Student: The target is the bacterial toxin CcdB: MSRLNLYNNHLLELAESYPYLLDIQNNQMQTGTRIVALVRKSSCSDISITSLKFSYAGEQYSASLLDLFTVSERNLTVPLAQLDHLKAALTNAVDFIFVD

The starting minibinder is: SERERFMEAFMRAAIEVYRKLGGVVDPVSLREFAELVREHGGDFEAAARRLVELAVRRARERARAQ

Predicted structure:
């Protein structure tokens, strides 16, 4: 389990609109759970500073940091990608949310 | 850093919500937490306690509404 790993969304009610989950939890926290953001397809330029934008499998995606979910680690089996390049964007988004 | 303390407090609160709800998955709002921190004069722990209270209450109310 690592922060900024991308996973399939096992929450089937949400998976149609949000195919992936992005782990945003601090790696030092060993709790048996992970805190994740919902990932959806982005079909245009999205300039929201509270969202992380990235490419995966030839498509553009967006993960909003405003509503986060806690899931069991057991449901996050195989990472699809490790999106380490989003670390700076994550930091900036948290700063914006925290500072206002 | 203060940002790290902010995020740690939020994450602990989110985990507590998960545990209090018996593993039911419900969202917690980072924006709401930031607002609570401001309302509590920058006190992350007080804001975290309030966030847990509100999130658990909303989830239980939603569960009863089916």
């Amino acid at each position: 389990m690592s922060r900024l790993n991308l996973y399939n969304n096992h929450l089937l009610e949400l998976a149609e609109s949000y195919p992936y989950l992005l782990d945003i939890q601090n790696n030092q926290m060993q709790t048996g759970t992970r805190i994740v953001a919902l990932v959806r397809k982005s079909s245009c330029s999205d300039i929201s500073i509270t969202s992380l934008k990235f490419s995966y499998a030839g498509e553009q995606y967006s993960a909003s940091l405003l509503d986060l979910f806690t899931v069991s680690e057991r449901n996050l089996t195989v990472p699809l990608a490790q999106l380490d390049h989003l670390k700076a964007a994550l930091t900036n988004a948290v700063d914006f949310i925290f500072v206002d | 850093s203060e940002r790290e303390r902010f995020m740690e407090a939020f994450m602990r609160a989110a985990i507590e919500v998960y545990r209090k709800l018996g593993g039911v998955v419900d969202p917690v709002s980072l924006r709401e937490f930031a607002e609570l921190v401001r309302e509590h004069g920058g006190d992350f722990e007080a804001a975290a306690r309030r966030l847990v209270e509100l999130a658990v209450r909303r989830a239980r109310e939603r569960a009863r509404a089916q």

Tutor: All structures and binding effects here are computed predictions, with no experimental measurement behind them.

Student: The first mutant is p.Asp26Asn + p.Pro27Lys, in the binder's loop. Asp26 grazes target Leu68 and Phe69, and Pro27 rests on Phe69. What happens?

Tutor: It ranks far higher and becomes the best design so far. Asn26 forms a backbone hydrogen bond with target Thr70, and Lys27 lies against both Asp67 and Phe69. A more positive loop may suit the acidic Asp67, though neither substitution can be credited alone.

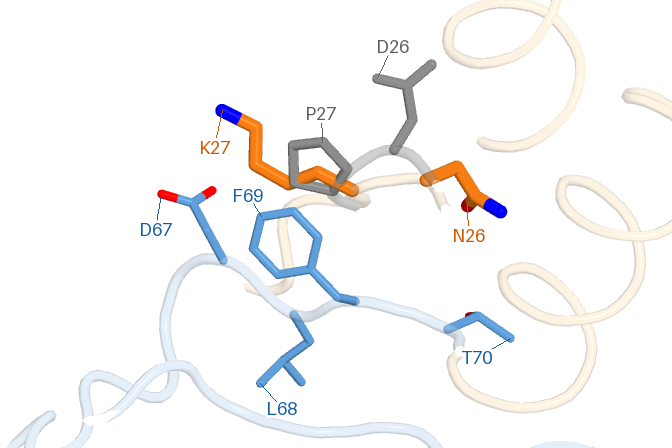
Close-up of p.Asp26Asn + p.Pro27Lys with target Asp67, Leu68, Phe69 and Thr70, showing old side chains in gray, new ones in orange and target residues in blue. Dashes in these pictures mark polar contacts in a single prediction; the description keeps to bonds found in a majority of the models.

Student: What about p.Val28Asp? This loop valine pairs its backbone with that of target Leu68.

Tutor: The mutant is far less likely to bind, by the model, and has no reliable placement on the target. A carboxylate probably fits poorly between greasy Leu68 and acidic Asp67.

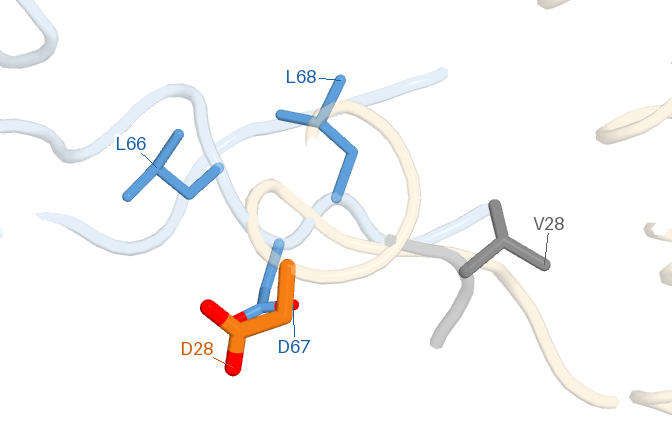
p.Val28Asp, overlaid on the earlier pose, beside target Leu66, Asp67 and Leu68.

Student: Next is p.Met11Glu + p.Val24Ile. Met11, in helix 1, touches target Ile24, Gln25, Asn26, Met29 and Ile35. Val24, in the loop, has no lasting contact.

Tutor: The modelled interface improves, and both substitutions are carried forward. Glu11 hydrogen-bonds to the backbone of target Asn26 and Asn27, and to the Asn27 side chain. The binder's Ile24 makes no lasting contact. Glutamate plausibly suits this polar target loop, but its effect isn't isolated.

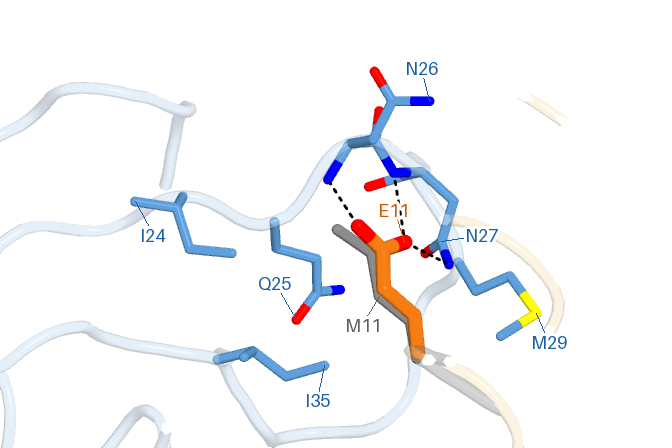
p.Met11Glu with target Ile24, Gln25, Asn26, Asn27, Met29 and Ile35.

Student: And p.Lys27Tyr + p.Ala34Met? Lys27 lies against target Asp67 and Phe69, while Ala34, in helix 2, meets Ile97.

Tutor: This ranks far lower, so it is dropped. Tyr27 keeps both neighbors and hydrogen-bonds to target Asp67, and Met34 still meets Ile97. The contacts don't explain the fall; lost charge or crowding could contribute.

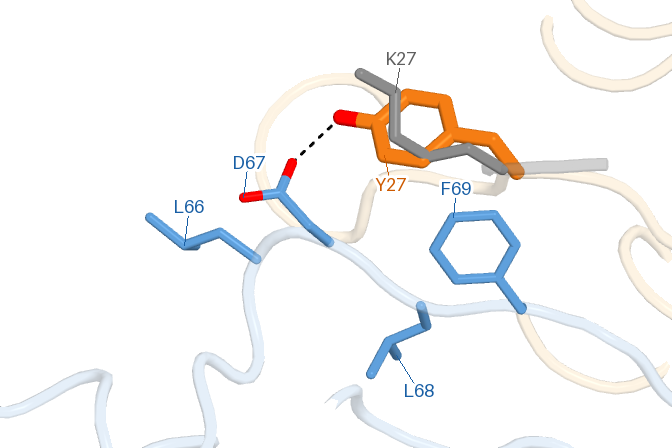
p.Lys27Tyr with target Leu66, Asp67, Leu68 and Phe69.

Student: How does p.Leu30Phe fare? Leu30, in helix 2, nestles among target Leu66, Leu68 and Ile97, with a backbone hydrogen bond to Leu66.

Tutor: It is predicted to destabilize the complex greatly. Phe30 keeps those contacts and also reaches target Leu65 and Val94. Touching more need not mean fitting better: the rigid ring may be too bulky here.

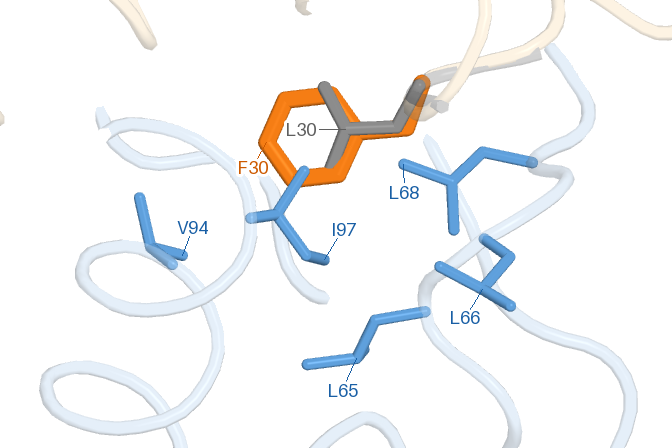
p.Leu30Phe among target Leu65, Leu66, Leu68, Val94 and Ile97.

Student: Consider p.Glu11Ser + p.Ile15Met, both in helix 1. Glu11 hydrogen-bonds to target Asn26 and Asn27, and Ile15 touches Thr31.

Tutor: The ranking is essentially unchanged, and the best design so far stays. Ser11 touches target Gln25 and Met29 without those hydrogen bonds, and Met15 still meets Thr31. Either the bonds are dispensable or other shifts compensate.

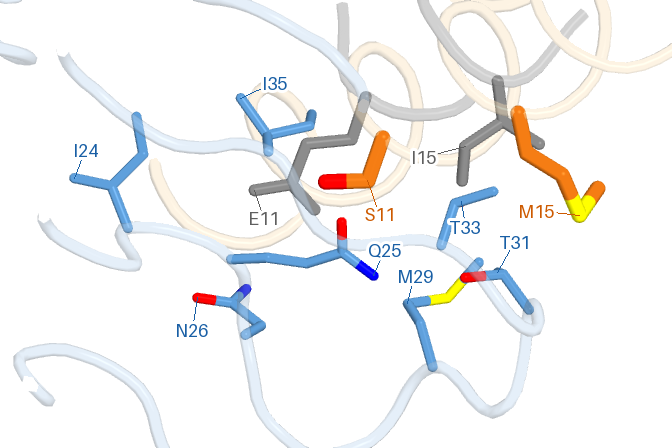
p.Glu11Ser + p.Ile15Met near target Gln25, Asn26, Met29, Thr31 and Ile35.

Student: What of p.Met7Phe + p.Glu8Tyr, in the same helix? Met7 rests on target Val94, and Glu8 brushes Asn26.

Tutor: It ranks about level and isn't kept. Phe7 retains target Val94 and adds Ile24 and Asn26, while Tyr8 lies against Asn27 and Met29. There seems to be room for rings, but lost contacts at binder Val25 and Leu30 may offset any gain.

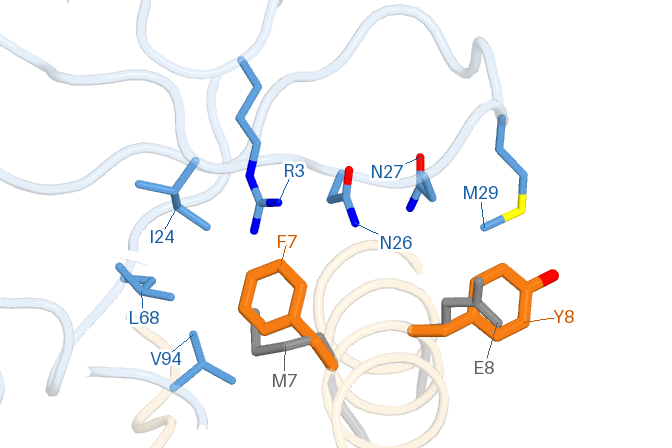
p.Met7Phe + p.Glu8Tyr near target Ile24, Asn26, Asn27, Met29 and Val94.

Student: Now p.Lys27Tyr alone, replacing the lysine against target Asp67 and Phe69?

Tutor: It is expected to be a weaker binder. Tyr27 touches the same pair, but binder Val25 loses target Phe69 and Val71. Lysine's charge and flexibility may fit better. The fall is smaller than when Met34 was included, suggesting that methionine did additional harm.

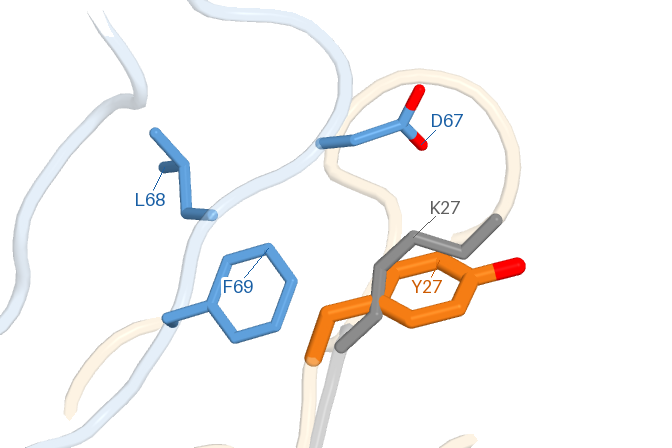
p.Lys27Tyr beside target Asp67, Leu68 and Phe69.

Student: Then p.Ala34Ile, at the helix 2 alanine facing target Ile97?

Tutor: The modelled interface deteriorates sharply. Ile34 touches target Phe98 instead of Ile97. As with methionine, a larger side chain probably prevents the helix from sitting close.

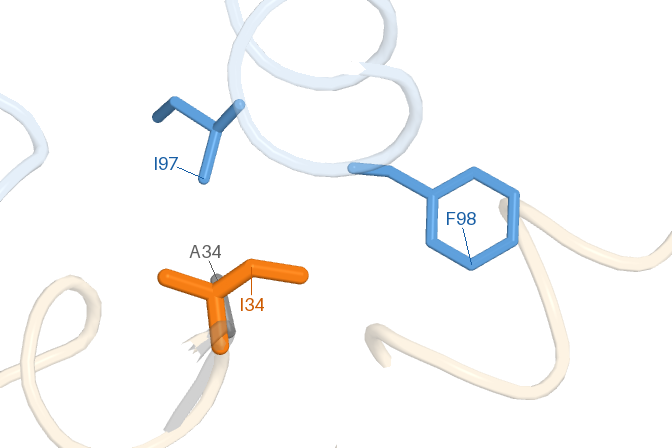
p.Ala34Ile with target Ile97 and Phe98.

Student: What does p.Met7Asp do, where methionine covers target Val94?

Tutor: It ranks far lower, and the model finds no dependable binding arrangement. Methionine and phenylalanine both offer Val94 a nonpolar surface, whereas aspartate would likely bury a charge against it.

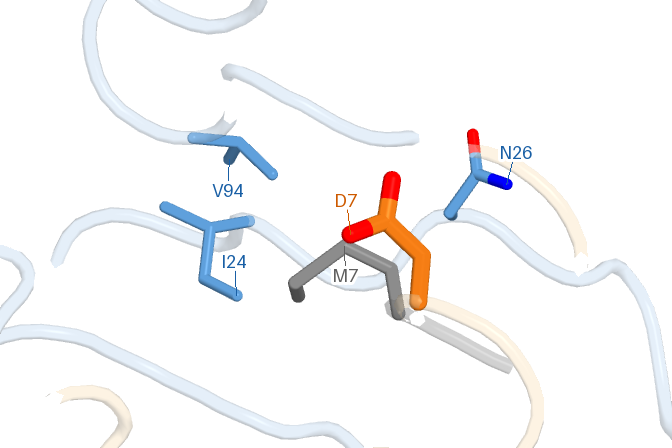
p.Met7Asp, overlaid on the earlier pose, near target Ile24, Asn26 and Val94.

Student: Take p.Lys27Pro + p.Leu30Phe. Lys27 touches target Asp67 and Phe69; Leu30 touches Leu66, Leu68 and Ile97.

Tutor: By the model, this is much less likely to bind. Pro27 reaches only target Phe69. Phe30 keeps the backbone bond but trades its packing against Leu66 for Val94. Phe30 was costly alone, so proline's share is unclear.

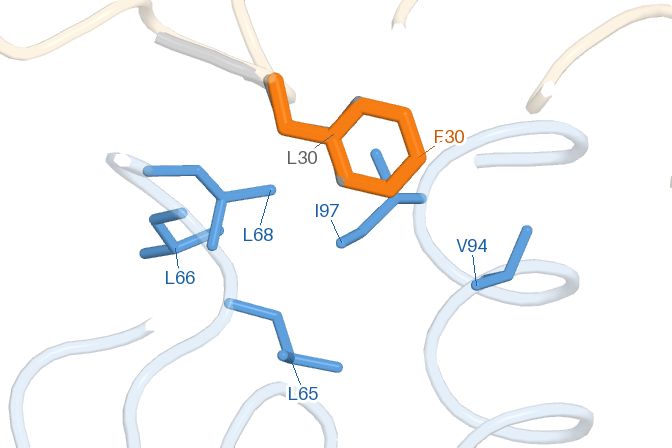
p.Leu30Phe with target Leu65, Leu66, Leu68, Val94 and Ile97.

Student: And p.Val25Leu + p.Lys27Asn? In the loop, Val25 meets target Leu11, Phe69 and Val71, and Lys27 meets Asp67 and Phe69.

Tutor: This mutant ranks lower. Leu25 swaps target Val71 for Leu14, and Asn27 hydrogen-bonds to Asp67 while still touching Phe69. Binder Leu30 loses its hold on target Leu66, so the loop may have shifted, through either substitution.

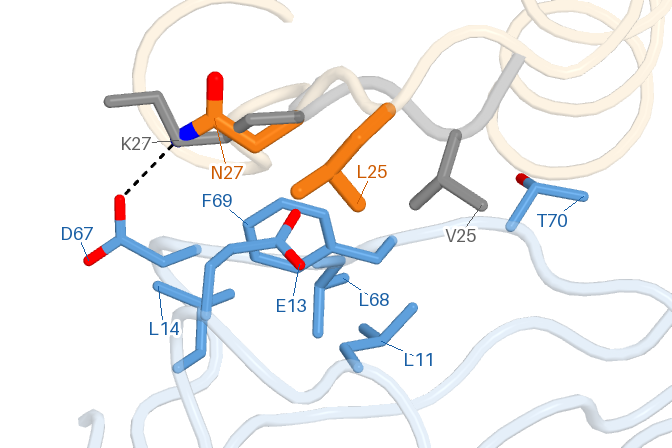
p.Val25Leu + p.Lys27Asn near target Leu11, Leu14, Asp67 and Phe69.

Student: What about p.Asn26Val? In the best design so far, this loop asparagine only skims target Leu68, Phe69 and Thr70.

Tutor: It is predicted to stabilize the complex, and Val26 is carried forward. It skims the same residues, so contacts don't explain the gain. Branched valine may favor an extended backbone alongside the target's strand.

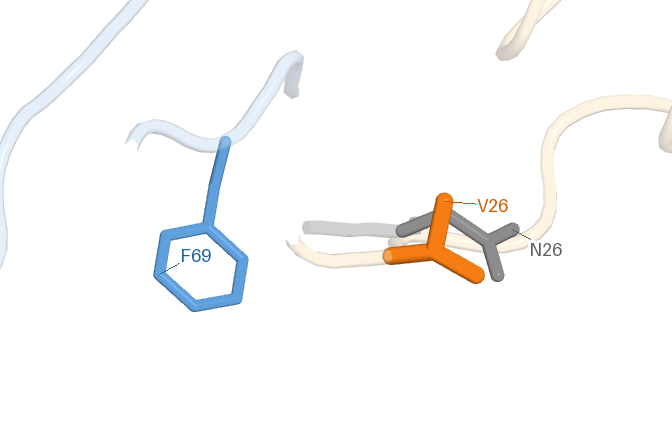
p.Asn26Val beside target Phe69.

Student: Next, p.Glu11Thr + p.Lys27Val. Glu11 hydrogen-bonds to target Asn26 and Asn27, and Lys27 spans Asp67 and Phe69.

Tutor: The model expects a much weaker binder. Thr11 touches target Met29 and Ile35 without hydrogen bonds, Val27 loses Phe69, and binder Leu30 lets go of Leu66. Since serine at 11 was tolerated in another pair, Val27 is a suspect, though an unproven one.

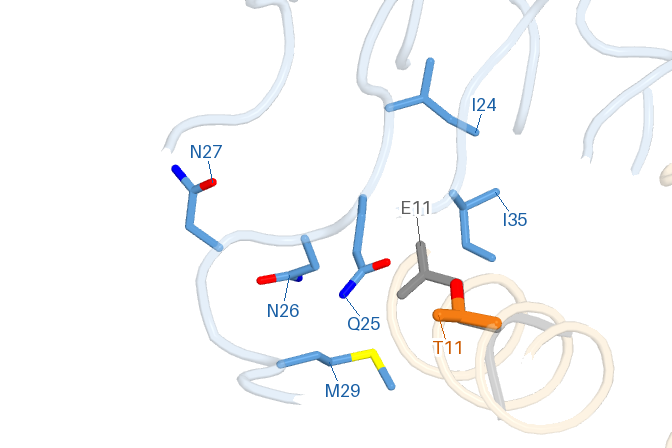
p.Glu11Thr with target Gln25, Asn26, Asn27, Met29 and Ile35.

Student: How about p.Phe10Gln + p.Ser29Val? Phe10, in helix 1, leans on target Leu68, and Ser29, in the loop, grazes Leu66 and Asp67.

Tutor: It ranks far lower, with no trustworthy pose. Glutamine removes a hydrophobic partner for target Leu68, and valine may disturb the turn into helix 2. Either could be responsible.

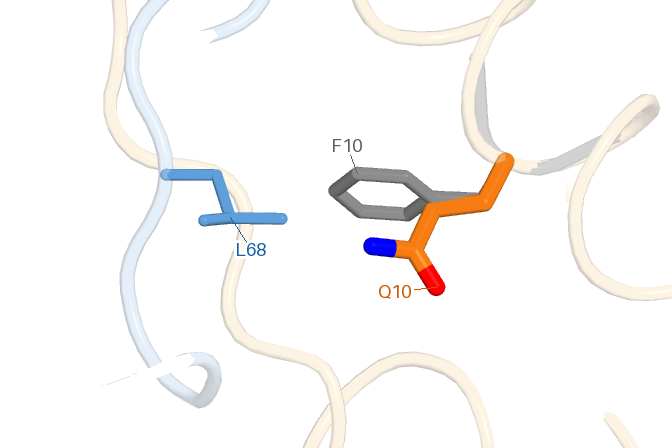
p.Phe10Gln, overlaid on the earlier pose, beside target Leu68.

Student: And p.Arg31Val, where the helix 2 arginine lies along target Leu66?

Tutor: The modelled interface deteriorates. Val31 touches target Leu66 and Ile97, but binder Leu30 no longer packs against Leu66. Valine is a poorer helix former and may unsettle its neighbor.

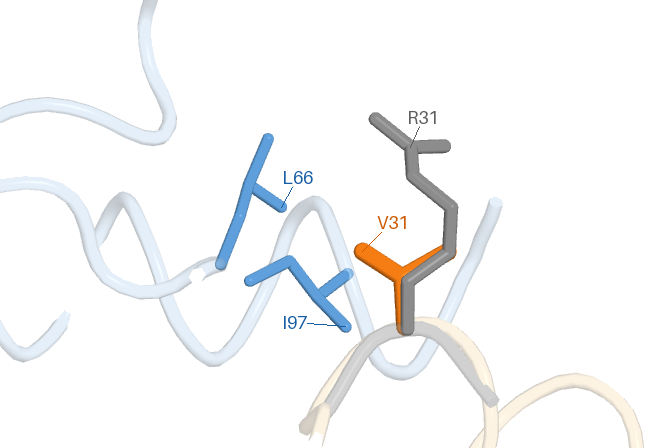
p.Arg31Val with target Leu66 and Ile97.

Student: What happens with p.Lys27Trp + p.Arg38His? Lys27 touches target Asp67 and Phe69, and Arg38, in helix 2, hydrogen-bonds to the backbone of Asp100.

Tutor: Binding is far less likely, by the model, which cannot settle on a pose. Two long, positive side chains near target aspartates give way to rings, so charge or shape could matter at either site.

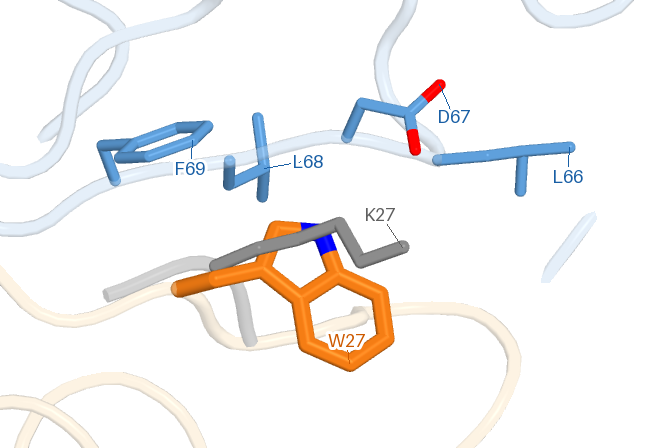
p.Lys27Trp near target Leu66, Asp67, Leu68 and Phe69.

Student: Now p.Phe10Met, replacing the ring against target Leu68?

Tutor: This is predicted to destabilize the complex substantially. Met10 hardly reaches target Leu68, and binder Leu30 loses Leu66, although Lys27 gains a salt bridge with Asp67. Hydrophobicity alone seems insufficient; the ring's shape probably supports the interface.

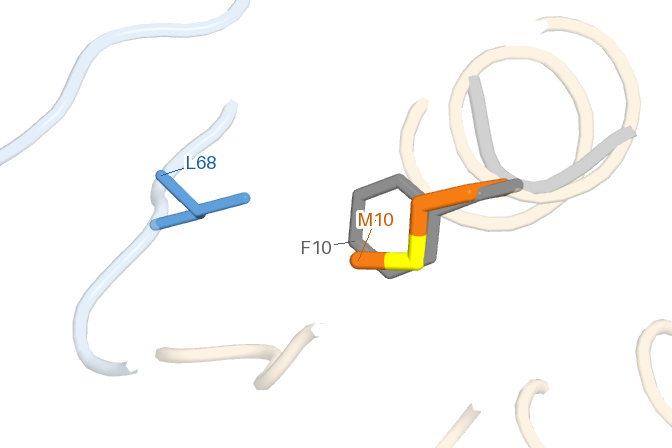
p.Phe10Met beside target Leu68.

Student: And p.Arg19Thr + p.Ser29Gln? Arg19, in helix 1, has no persistent target contact, and Ser29 brushes target Leu66 and Asp67.

Tutor: It ranks much lower. Thr19 makes no persistent contact either, and Gln29 only grazes target Leu66. Binder Val25 loses Val71, and Leu30 its packing against Leu66. Serine may cap the start of helix 2, but threonine could also weaken helix 1.

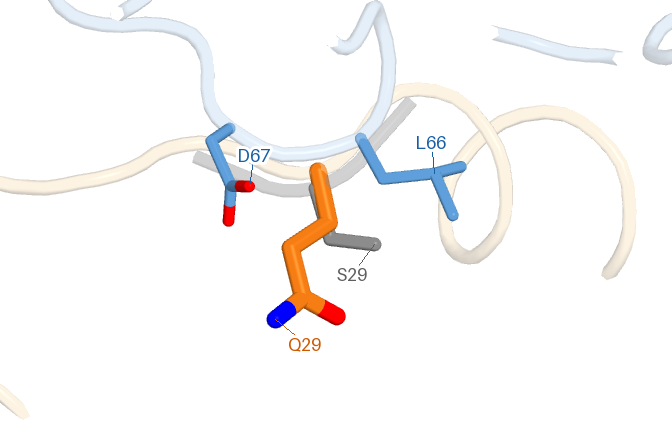
p.Ser29Gln near target Leu66 and Asp67.

Student: Which design comes out best overall?

Tutor: The one carrying p.Met11Glu + p.Val24Ile + p.Asp26Val + p.Pro27Lys, which ranks far above the start and has a confidently predicted interface: SERERFMEAFERAAIEVYRKLGGIVVKVSLREFAELVREHGGDFEAAARRLVELAVRRARERARAQ

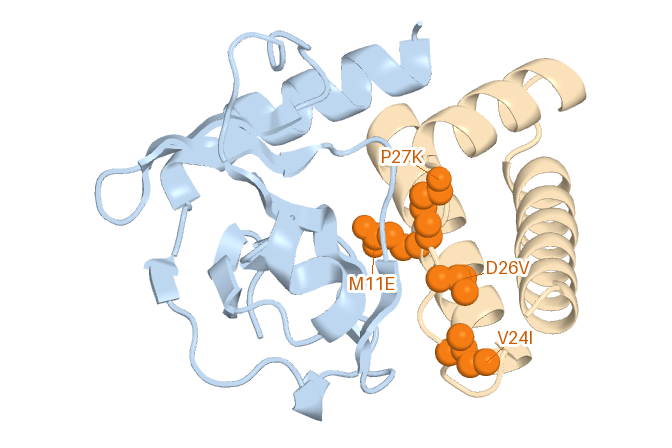
The final complex, with the target in pale blue, the binder in pale orange and side chains that differ from the start as orange spheres.

Student: So what does CcdB want from a binder?

Tutor: The predictions favor backbone pairing from binder Val28 and Leu30 to target Leu68 and Leu66, surrounded by well-fitted nonpolar side chains. That means an aromatic Phe10 against target Leu68, a leucine at 30, a small Ala34 against Ile97, and methionine or phenylalanine at 7 against Val94.

In the binder's loop, they favor valine at 26 and lysine at 27, beside target Asp67 and Phe69. Arginine does better than valine at 31, and Val25, Ser29 and Arg38 seem worth keeping, though they were changed only in pairs. Glu11 suits the target's polar loop without appearing essential. Binder Glu2, Phe6 and Phe44 meet target Phe98, and Arg3 forms a salt bridge with Asp95, but their importance is untested.

The predictions disfavor aspartate at binder positions 7 and 28, extra bulk at 30 and 34, and loss of the ring at 10.